Side-chain swaps in an antibody Fv against a USP8_dimer domain-containing protein

The target is a USP8_dimer domain-containing protein from Panagrellus redivivus.

Target sequence: MPLIKVCQSLDSLYNIAMAYLTEKDIEKAFGYFLRFVDAVVEQLPKHPNYSSITPEYNDKLCRRTIHAISTAEKLKTEIFKSYCS

Starting Fv, numbered sequentially along each chain: VH: DVQLQESGPSLVKPSQTLSLTCSVTGDSVTSQSWSWIRKFPGNRLEYMGFVNRSGSTGYNPSLKSRISITRDTSKNQYYLDLNSVTTEDTATYYCANSKLDYWGQGTLVTVSA VL: DIVLTQSPATLSVTPGNSVSLSCRASQSIEGGLHWYQQKSHESPRLLIKYAEILESGIPSRFSGSGSGTDFTLSINSVETEDFGMYFCQQNESRISTFGGGTKLEIK

Predicted complex (target, then binder):
């Protein structure tokens, strides 16, 4: 898969997670934030053209990854409360 | 299109529970996430919390020990209960979908002895 | 918690002039910043979503811009119907917060 298509998929994952967060569908938002983090941290660095990512786009990925991790941790806590109640 | 209508008392005494109903028409109460927001005198808005499609809730930390949001699918309604109210809870209360693009008209609740 | 600070608190303008309203966030916002209008005795109305996207049915004289911690709502050629309160709101976290508002009033 071309790098540009991979980046488009990352943007889509994050945007879907944000849409679910906005509408307070916390279970779905949690899942999409985790998929985004996995794709950025585990999958993207393995791409043959990974070195072609611009500094500007990489900075955006870093900010979004930090937000996604922090938000997923908070959502996990609330979801587990629902299951244990 | 979705329509939301708040109902409940306009006057509540301190220490009592404030209970409001939001009646939803044009959509099922289980098809979206629904929120409560309030506007204080002086025009400050506060997001109170939500109940989502799966029935999960989330509450503003400043209200977490006092607030409960529930729904009734047979009546197509969702509810706000705010316990142990004080005069500082005097506000206009709005129900809305959680995207906050559909709002009820709001109901003024005064907390006074 | 993400604190949203709006300035100025009150903005007086003659119809026909353009204005900009500021919203500053205590933490970087990656995209969950929205703008609402509330006129006297009305419910809030969504104007701008995700900092820059105009909501359907909102006049094109409204626009949003900004990123990170600094966001702006602009109204080009203010009309008499535009007077009222303006709020920014964040959905960057699980629990939303609102800015303190800017009152737009006739000069």
């Amino acid at each position: 898969m071309p790098l540009i298509k991979v980046c488009q998929s990352l943007d889509s994952l994050y945007n879907i997670a944000m849409a679910y967060l906005t509408e307070k569908d916390i279970e779905k938002a949690f899942g999409y934030f985790l998929r985004f983090v996995d794709a950025v941290v585990e999958q993207l660095p393995k791409h043959p053209n990974y070195s072609s990512i611009t500094p500007e786009y990489n900075d955006k990925l870093c900010r979004r990854t930090i937000h996604a991790i922090s938000t997923a941790e908070k959502l996990k806590t609330e979801i587990f409360k629902s299951y244990c109640s | 299109d979705v329509q939301l209508q708040e109902s409940g008392p306009s006057l509540v005494k301190p220490s009592q529970t404030l209970s409001l109903t939001c009646s939803v028409t044009g959509d099922s109460v289980t098809s979206q996430s629904w929120s409560w927001i309030r506007k204080f005198p002086g025009n400050r808005l506060e997001y109170m919390g939500f109940v989502n499609r799966s029935g999960s809730t989330g509450y503003n930390p400043s209200l977490k020990s006092r607030i409960s949001i529930t729904r009734d699918t047979s009546k197509n309604q969702y509810y706000l209960d705010l316990n142990s109210v004080t005069t500082e809870d005097t506000a206009t209360y709005y129900c809305a979908n959680s995207k906050l693009d559909y709002w009820g008209q709001g109901t003024l609740v005064t907390v006074s002895a | 918690d993400i604190v949203l600070t709006q300035s100025p608190a009150t903005l007086s303008v003659t119809p026909g002039n353009s204005v900009s309203l500021s919203c500053r966030a205590s933490q970087s916002i990656e995209g969950g910043l929205h703008w609402y209008q509330q006129k006297s005795h009305e419910s809030p109305r969504l104007l701008i979503k995700y900092a820059e996207i105009l909501e359907s049915g909102i006049p094109s004289r409204f626009s949003g811009s900004g990123s990170g911690t600094d966001f702006t709502l602009s109204i080009n050629s203010v009309e008499t119907e535009d007077f009222g309160m303006y709020f920014c709101q964040q959905n960057e976290s699980r629990i939303s917060t609102f800015g303190g508002g800017t009152k737009l009033e006739i000069k």

All structures and effects on binding described here are computed predictions, not laboratory measurements.

Round 1 makes the swap VH p.Ser33Thr in CDR-H1, and the predicted effect is negative. Serine hydrogen-bonds to the backbone of target Glu23. Threonine keeps that bond and adds contact with target Glu23 and Lys24, but VH Tyr47 leaves Lys24, and VH Asn52 and Ser54 lose their bonds to target Glu27. The extra methyl group may shift the fit enough to outweigh the new contacts.

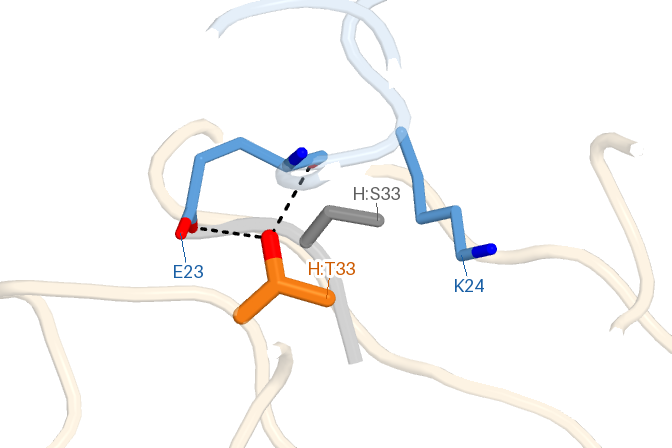
VH p.Ser33Thr beside target Glu23 and Lys24, with the old side chain gray, the new one orange and target residues blue. The close-ups each come from a single predicted structure, whose polar contacts are dashed; a bond that most other predictions lack is treated as absent in the text.

Round 2 tries VL p.Asn91Tyr in CDR-L3, also with a negative predicted effect. Asparagine rests against target Thr22 and hydrogen-bonds to Lys24, whereas tyrosine keeps only the Thr22 contact. The missing bond need not be the cause, since the ring may simply be too bulky here.

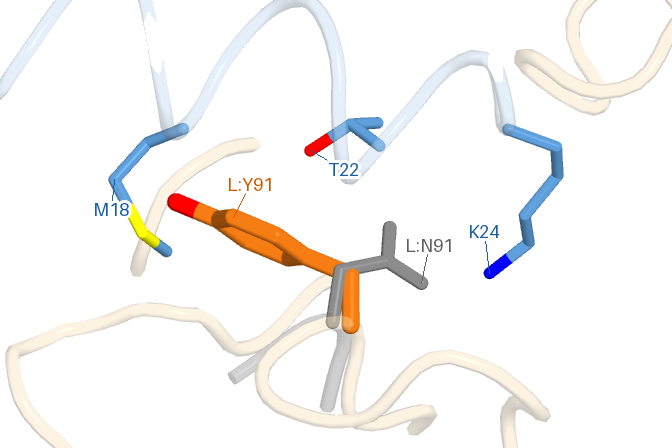
VL p.Asn91Tyr with target Met18, Thr22 and Lys24.

For VL p.Ser28Gly in round 3, the predicted effect is neutral. Neither residue makes lasting contact with the target from this CDR-L1 position, so the hydroxyl appears dispensable. The starting Fv remains the best design so far.

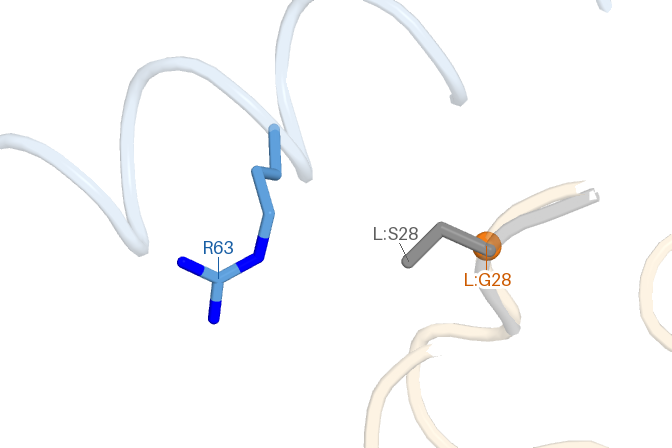
VL p.Ser28Gly and target Arg63.

Round 4 combines VH p.Asn52Phe / VL p.Gly32Phe / VL p.Asn91Phe, and the predicted effect is strongly negative. Beforehand, VH Asn52 hydrogen-bonds to target Glu27 and the Lys24 backbone, VL Asn91 bonds to Lys24, and VL Gly32 grazes target Met18. The variant cannot be placed reliably, so its contacts are unknown. Crowding by the rings is plausible, but no single swap can be blamed.

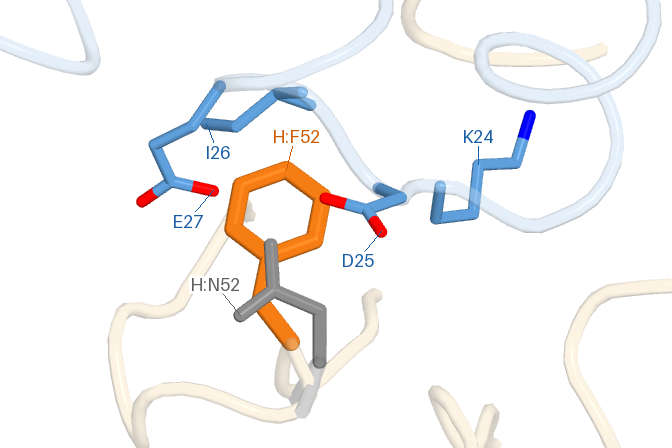
VH p.Asn52Phe overlaid on the earlier design's pose, with target Lys24, Asp25, Ile26 and Glu27.

In round 5, VH p.Ser54Arg / VH p.Ser98Lys / VL p.Gly32Thr has a strongly negative predicted effect. All replace small residues near the target: VH Ser54 bonds to its Glu27, VH Ser98 lies against its Glu23 and Lys24, and VL Gly32 skims its Met18. No dependable pose emerges. Added bulk, or positive charge beside target Lys24, could be responsible.

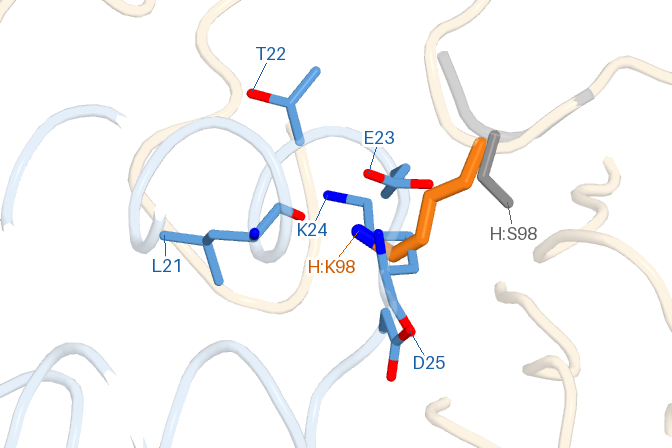
VH p.Ser98Lys overlaid on the earlier design's pose, with target Leu21 through Asp25.

Round 6 introduces VL p.Glu92Ala in CDR-L3, and the predicted effect is positive. The hydrogen bond to target His67 comes from the binder's backbone, so it survives the loss of glutamate's packing against that histidine. VL Glu30 also loses its salt bridge to target Arg64. These losses do not explain the gain, but the alanine variant becomes the best design so far.

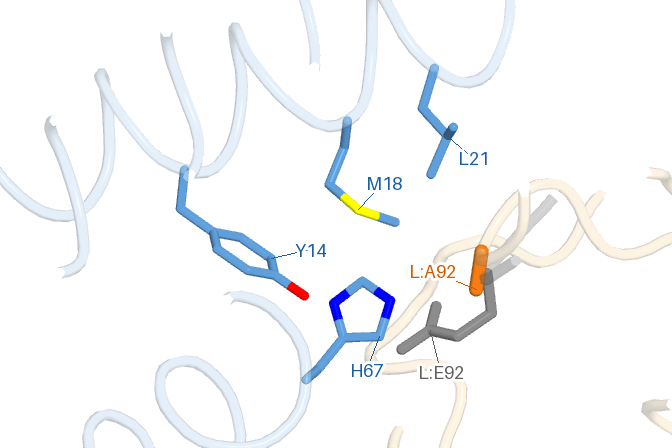
VL p.Glu92Ala among target Tyr14, Met18, Leu21 and His67.

Round 7 tests VH p.Phe50Trp / VH p.Arg53Lys / VL p.Ser93Ala, with a neutral predicted effect. Tryptophan extends the phenylalanine's contact with target Lys24 to Ile26, while lysine gives up the arginine's salt bridges to target Glu23 and Asp25. VL residue 93 stays marginal, and CDR-H2 loses its hydrogen bonds to target Glu27. Added packing may offset the polar losses. None of these swaps is kept.

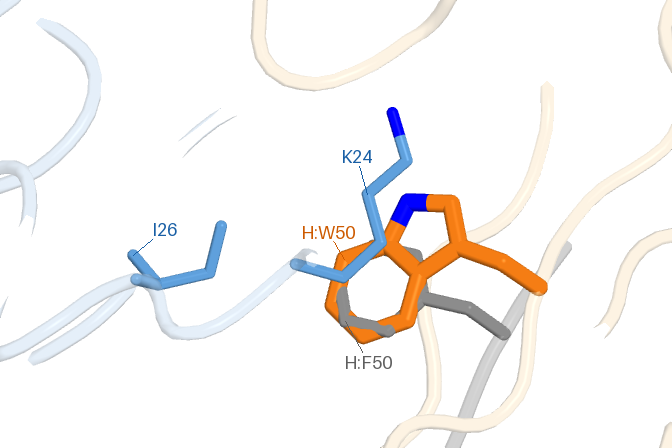
VH p.Phe50Trp with target Lys24 and Ile26.

The predicted effect of VH p.Ser98Ala in round 8 is likewise neutral. Alanine sits against target Glu23 and Lys24 just as serine does, suggesting that this CDR-H3 position has no need of a hydroxyl. The best design so far retains serine.

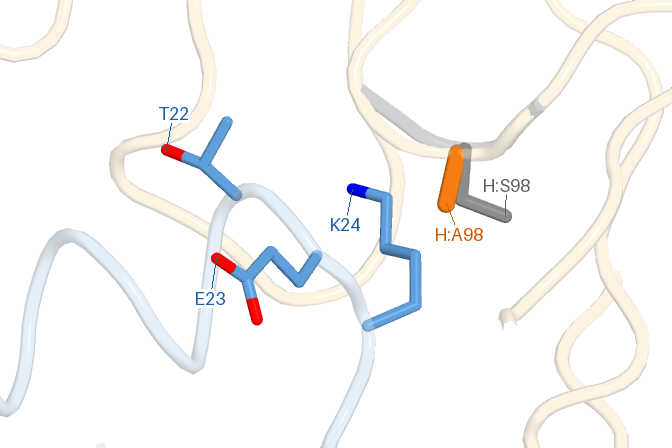
VH p.Ser98Ala beside target Thr22, Glu23 and Lys24.

Round 9 brings VL p.Ile95Tyr into CDR-L3, and the predicted effect is negative. Both residues only brush target Lys24. However, neighboring VL Arg94 loses its backbone hydrogen bond to that lysine and its contact with target Ile26, while VL Glu30 leaves target His67. The ring may act indirectly by displacing the loop.

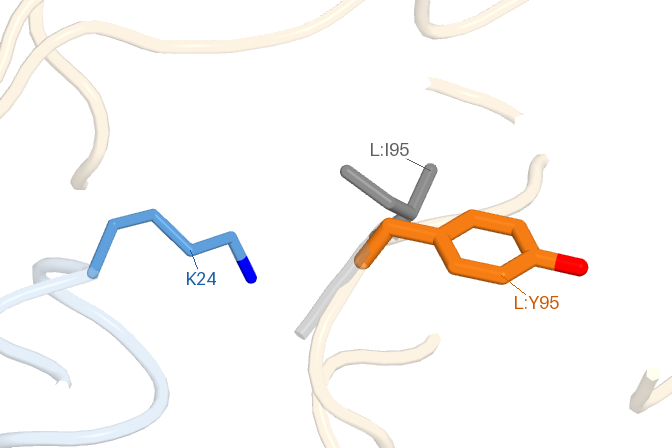
VL p.Ile95Tyr and target Lys24.

With VH p.Ser33Leu / VL p.Tyr50Phe / VL p.Asn91Tyr in round 10, the predicted effect is strongly negative. The original side chains hydrogen-bond to the target's Glu23 backbone, Thr22 and Lys24, respectively. Leucine and phenylalanine lack the hydroxyls for such bonds, and VL Tyr91 has already proved unfavorable alone. These are possible causes only, because the modelled arrangement is too uncertain to read.

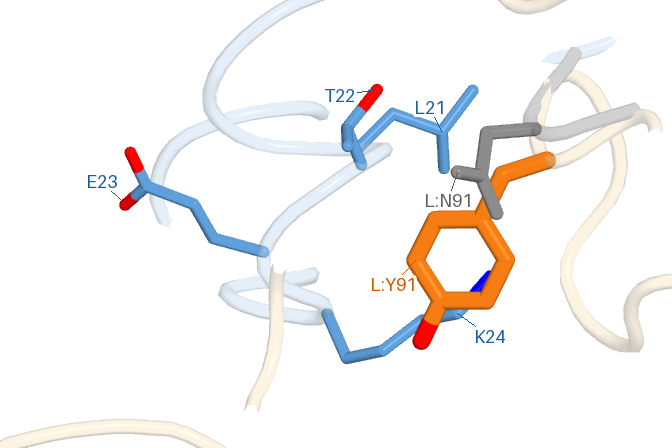
VL p.Asn91Tyr overlaid on the earlier design's pose, with target Leu21 through Lys24.

Round 11 applies VH p.Phe50Leu / VL p.Ser28Val / VL p.Tyr50Arg, for a strongly negative predicted effect. VL Tyr50 in CDR-L2 lies against target Met18 and hydrogen-bonds to Thr22, whereas arginine finds no stable partner. VH Leu50 still meets target Lys24, and VL Val28 newly reaches target Arg63 and Ile66, but CDR-H2 loses bonds to target Lys24 and Glu27. Removing the tyrosine probably contributes, though its share is not isolated.

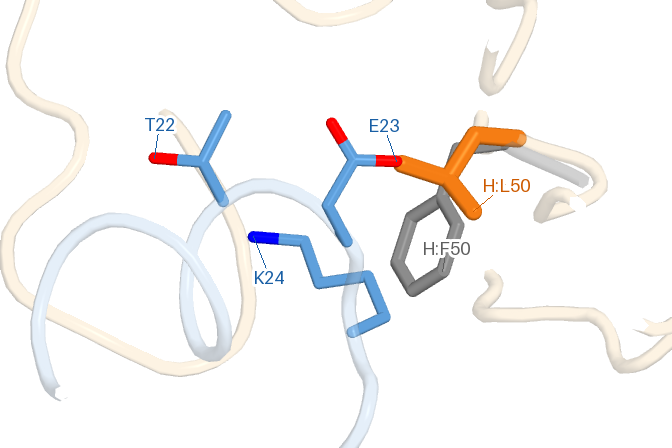
VH p.Phe50Leu with target Thr22, Glu23 and Lys24, the old binder overlaid on the new pose.

In round 12, the swaps are VH p.Ser33Asp / VL p.Ile29Thr / VL p.Tyr50Val, and their predicted effect is strongly negative. There is no trustworthy pose to inspect. Aspartate could repel target Glu23, whose backbone the serine engages, and valine cannot reproduce the tyrosine's bond to target Thr22. VL Ile29 has only a glancing contact with target Met18 to lose.

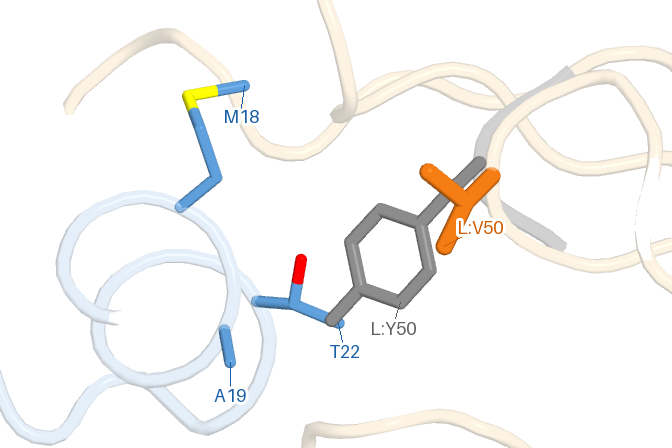
VL p.Tyr50Val overlaid on the earlier design's pose, with target Met18, Ala19 and Thr22.

Round 13 makes the swap VL p.Asn91Val, whose predicted effect is positive. Valine keeps the contact with target Thr22 and drops the hydrogen bond to Lys24, which now bonds to the backbone of VL Ser93. Tyrosine drops the same bond with the opposite outcome, so compact shape seems to matter more here than polarity. VL Val91 joins VL Ala92 in the best design so far.

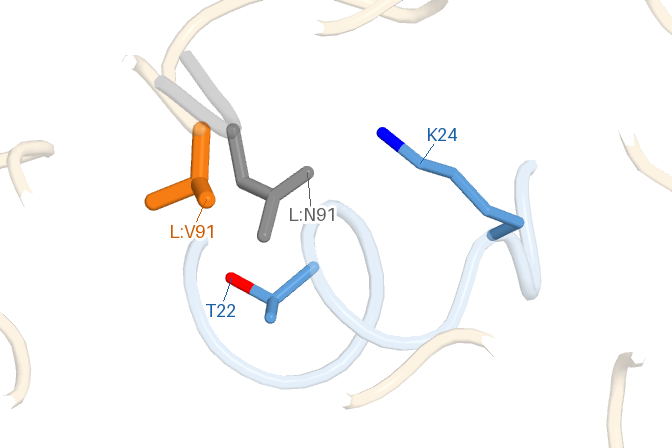
VL p.Asn91Val with target Thr22 and Lys24.

For VH p.Asn52Gln / VH p.Ser98Ala / VL p.Arg94Leu in round 14, the predicted effect is positive. Glutamine trades asparagine's bonds to target Glu27 and the Lys24 backbone for packing against Lys24 and Ile26 and a bond to the Ile26 backbone. Leucine surrenders arginine's salt bridge to target Glu78, but keeps the backbone bond to Lys24, still touches Ile26, Leu75 and Glu78, and adds Leu21. This largely hydrophobic target patch plausibly suits leucine.

VH Ala98, neutral alone earlier, keeps the serine's contacts. Elsewhere, VH Ser33 gains a bond to the target's Lys24 backbone, while VH Ser54 and Ser56 release target Glu27. The credit cannot be assigned to one swap, and all three are carried forward.

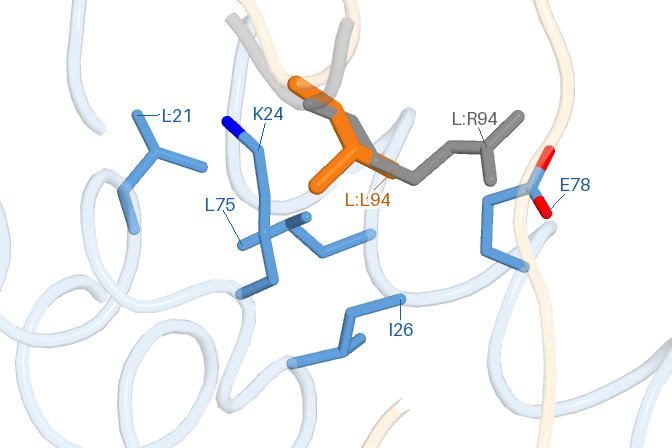
VL p.Arg94Leu among target Leu21, Lys24, Ile26, Leu75 and Glu78.

Round 15 tries VL p.Ser28Arg / VL p.Tyr50Ser / VL p.Ser96Asp, and the predicted effect is negative. VL Asp96 turns a faint contact with target Lys24 into a salt bridge. However, VL Arg28 brings a like charge against target Arg63, and VL Ser50 loses the tyrosine's hold on target Met18 and Thr22. These costs apparently exceed any benefit from the new ion pair.

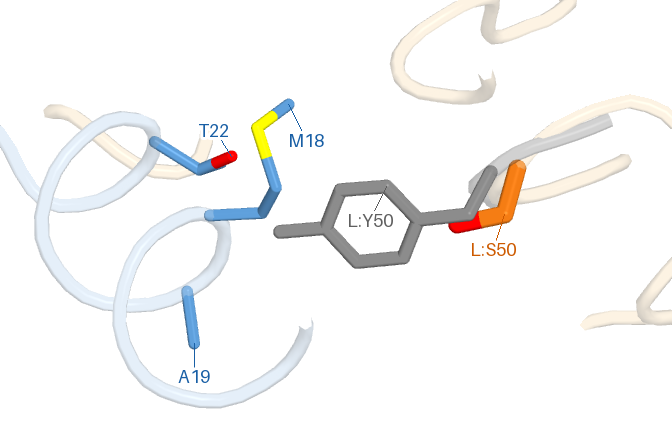
VL p.Tyr50Ser beside target Met18, Ala19 and Thr22.

Taken alone in round 16, VH p.Phe50Leu has a negative predicted effect. Phenylalanine spans target Lys24 and Ile26, while leucine reaches only Lys24. VH Tyr47 also loses that lysine, and VL Leu94 loses target Leu21 and Leu75. Since tryptophan is tolerated in round 7's combination, a broad aromatic face may be what supports this packing.

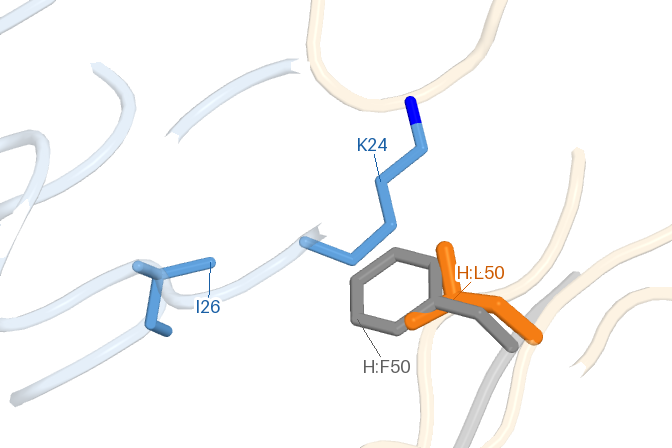
VH p.Phe50Leu with target Lys24 and Ile26.

Round 17 combines VH p.Gln52Asp / VL p.Glu30Gln / VL p.Ala92Leu, with a negative predicted effect. The shorter aspartate scarcely reaches target Lys24 and Ile26 and loses the backbone bond. VL Gln30 hydrogen-bonds to target Tyr14 but forfeits glutamate's salt bridges to Arg63 and Arg64. VL Leu92 engages target His67 much as alanine does, so lost reach and charge are the likelier causes, though neither is tested alone.

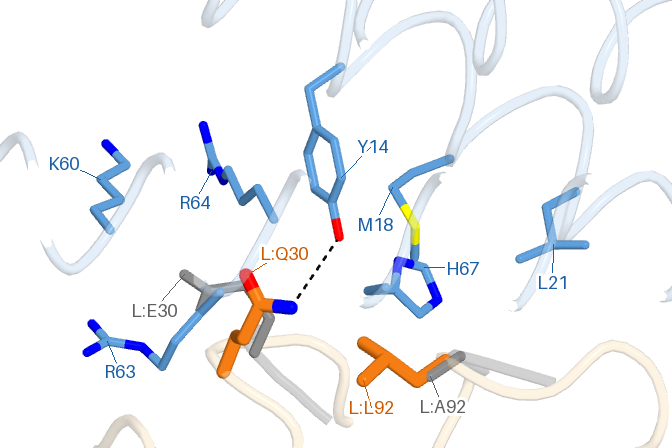
VL p.Glu30Gln / VL p.Ala92Leu with target residues including Tyr14, Arg63, Arg64 and His67.

The best design overall comes from round 14 and carries VH p.Asn52Gln / VH p.Ser98Ala / VL p.Asn91Val / VL p.Glu92Ala / VL p.Arg94Leu. Its predicted binding is far better than that of the starting Fv, and its interface is modelled with confidence.

Final sequence: VH: DVQLQESGPSLVKPSQTLSLTCSVTGDSVTSQSWSWIRKFPGNRLEYMGFVQRSGSTGYNPSLKSRISITRDTSKNQYYLDLNSVTTEDTATYYCANAKLDYWGQGTLVTVSA VL: DIVLTQSPATLSVTPGNSVSLSCRASQSIEGGLHWYQQKSHESPRLLIKYAEILESGIPSRFSGSGSGTDFTLSINSVETEDFGMYFCQQVASLISTFGGGTKLEIK

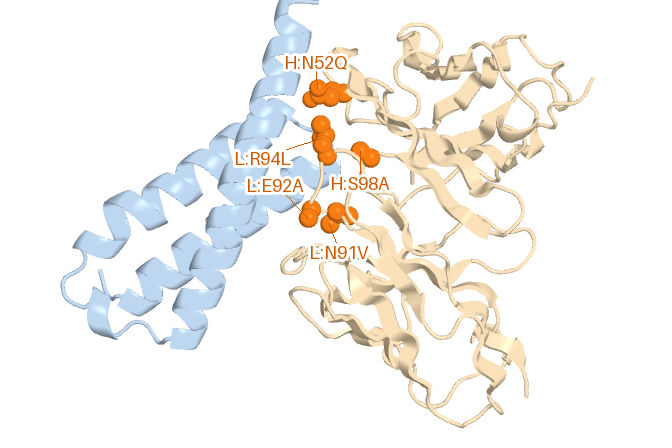
The whole final complex, with the target pale blue, the binder pale orange and side chains that differ from the start as orange spheres.

Against this target, the predictions favor a binder that surrounds the Lys24 loop and adjacent Ile26 with close packing and hydrogen bonds to the backbone. On VH, that means serine at 33, an aromatic ring at 50, the reach of glutamine at 52 and a small residue at 98, with Arg53 pairing with target Asp25. On VL, it means compact valine at 91, alanine at 92 and leucine at 94, facing target Leu21, Ile26 and Leu75. Along the target's helices, the favored design keeps VL Tyr50 against Met18 and Thr22, and acidic VL Glu30 beside Arg63 and Arg64. The preferences at VH 52 and at VL 30, 50 and 94 rest on combined swaps and are less certain.

The predictions disfavor enlarging VH Ser33, reducing VH Phe50 to leucine and placing tyrosine at VL 91 or 95. Combinations that replace VL Tyr50, enlarge VL Gly32 or put positive charge beside target Arg63 also fare poorly. A close fit appears to count for more than preserving every polar contact, since the favored design does without both the hydrogen bonds to target Glu27 and the salt bridge from VL 94 to target Glu78.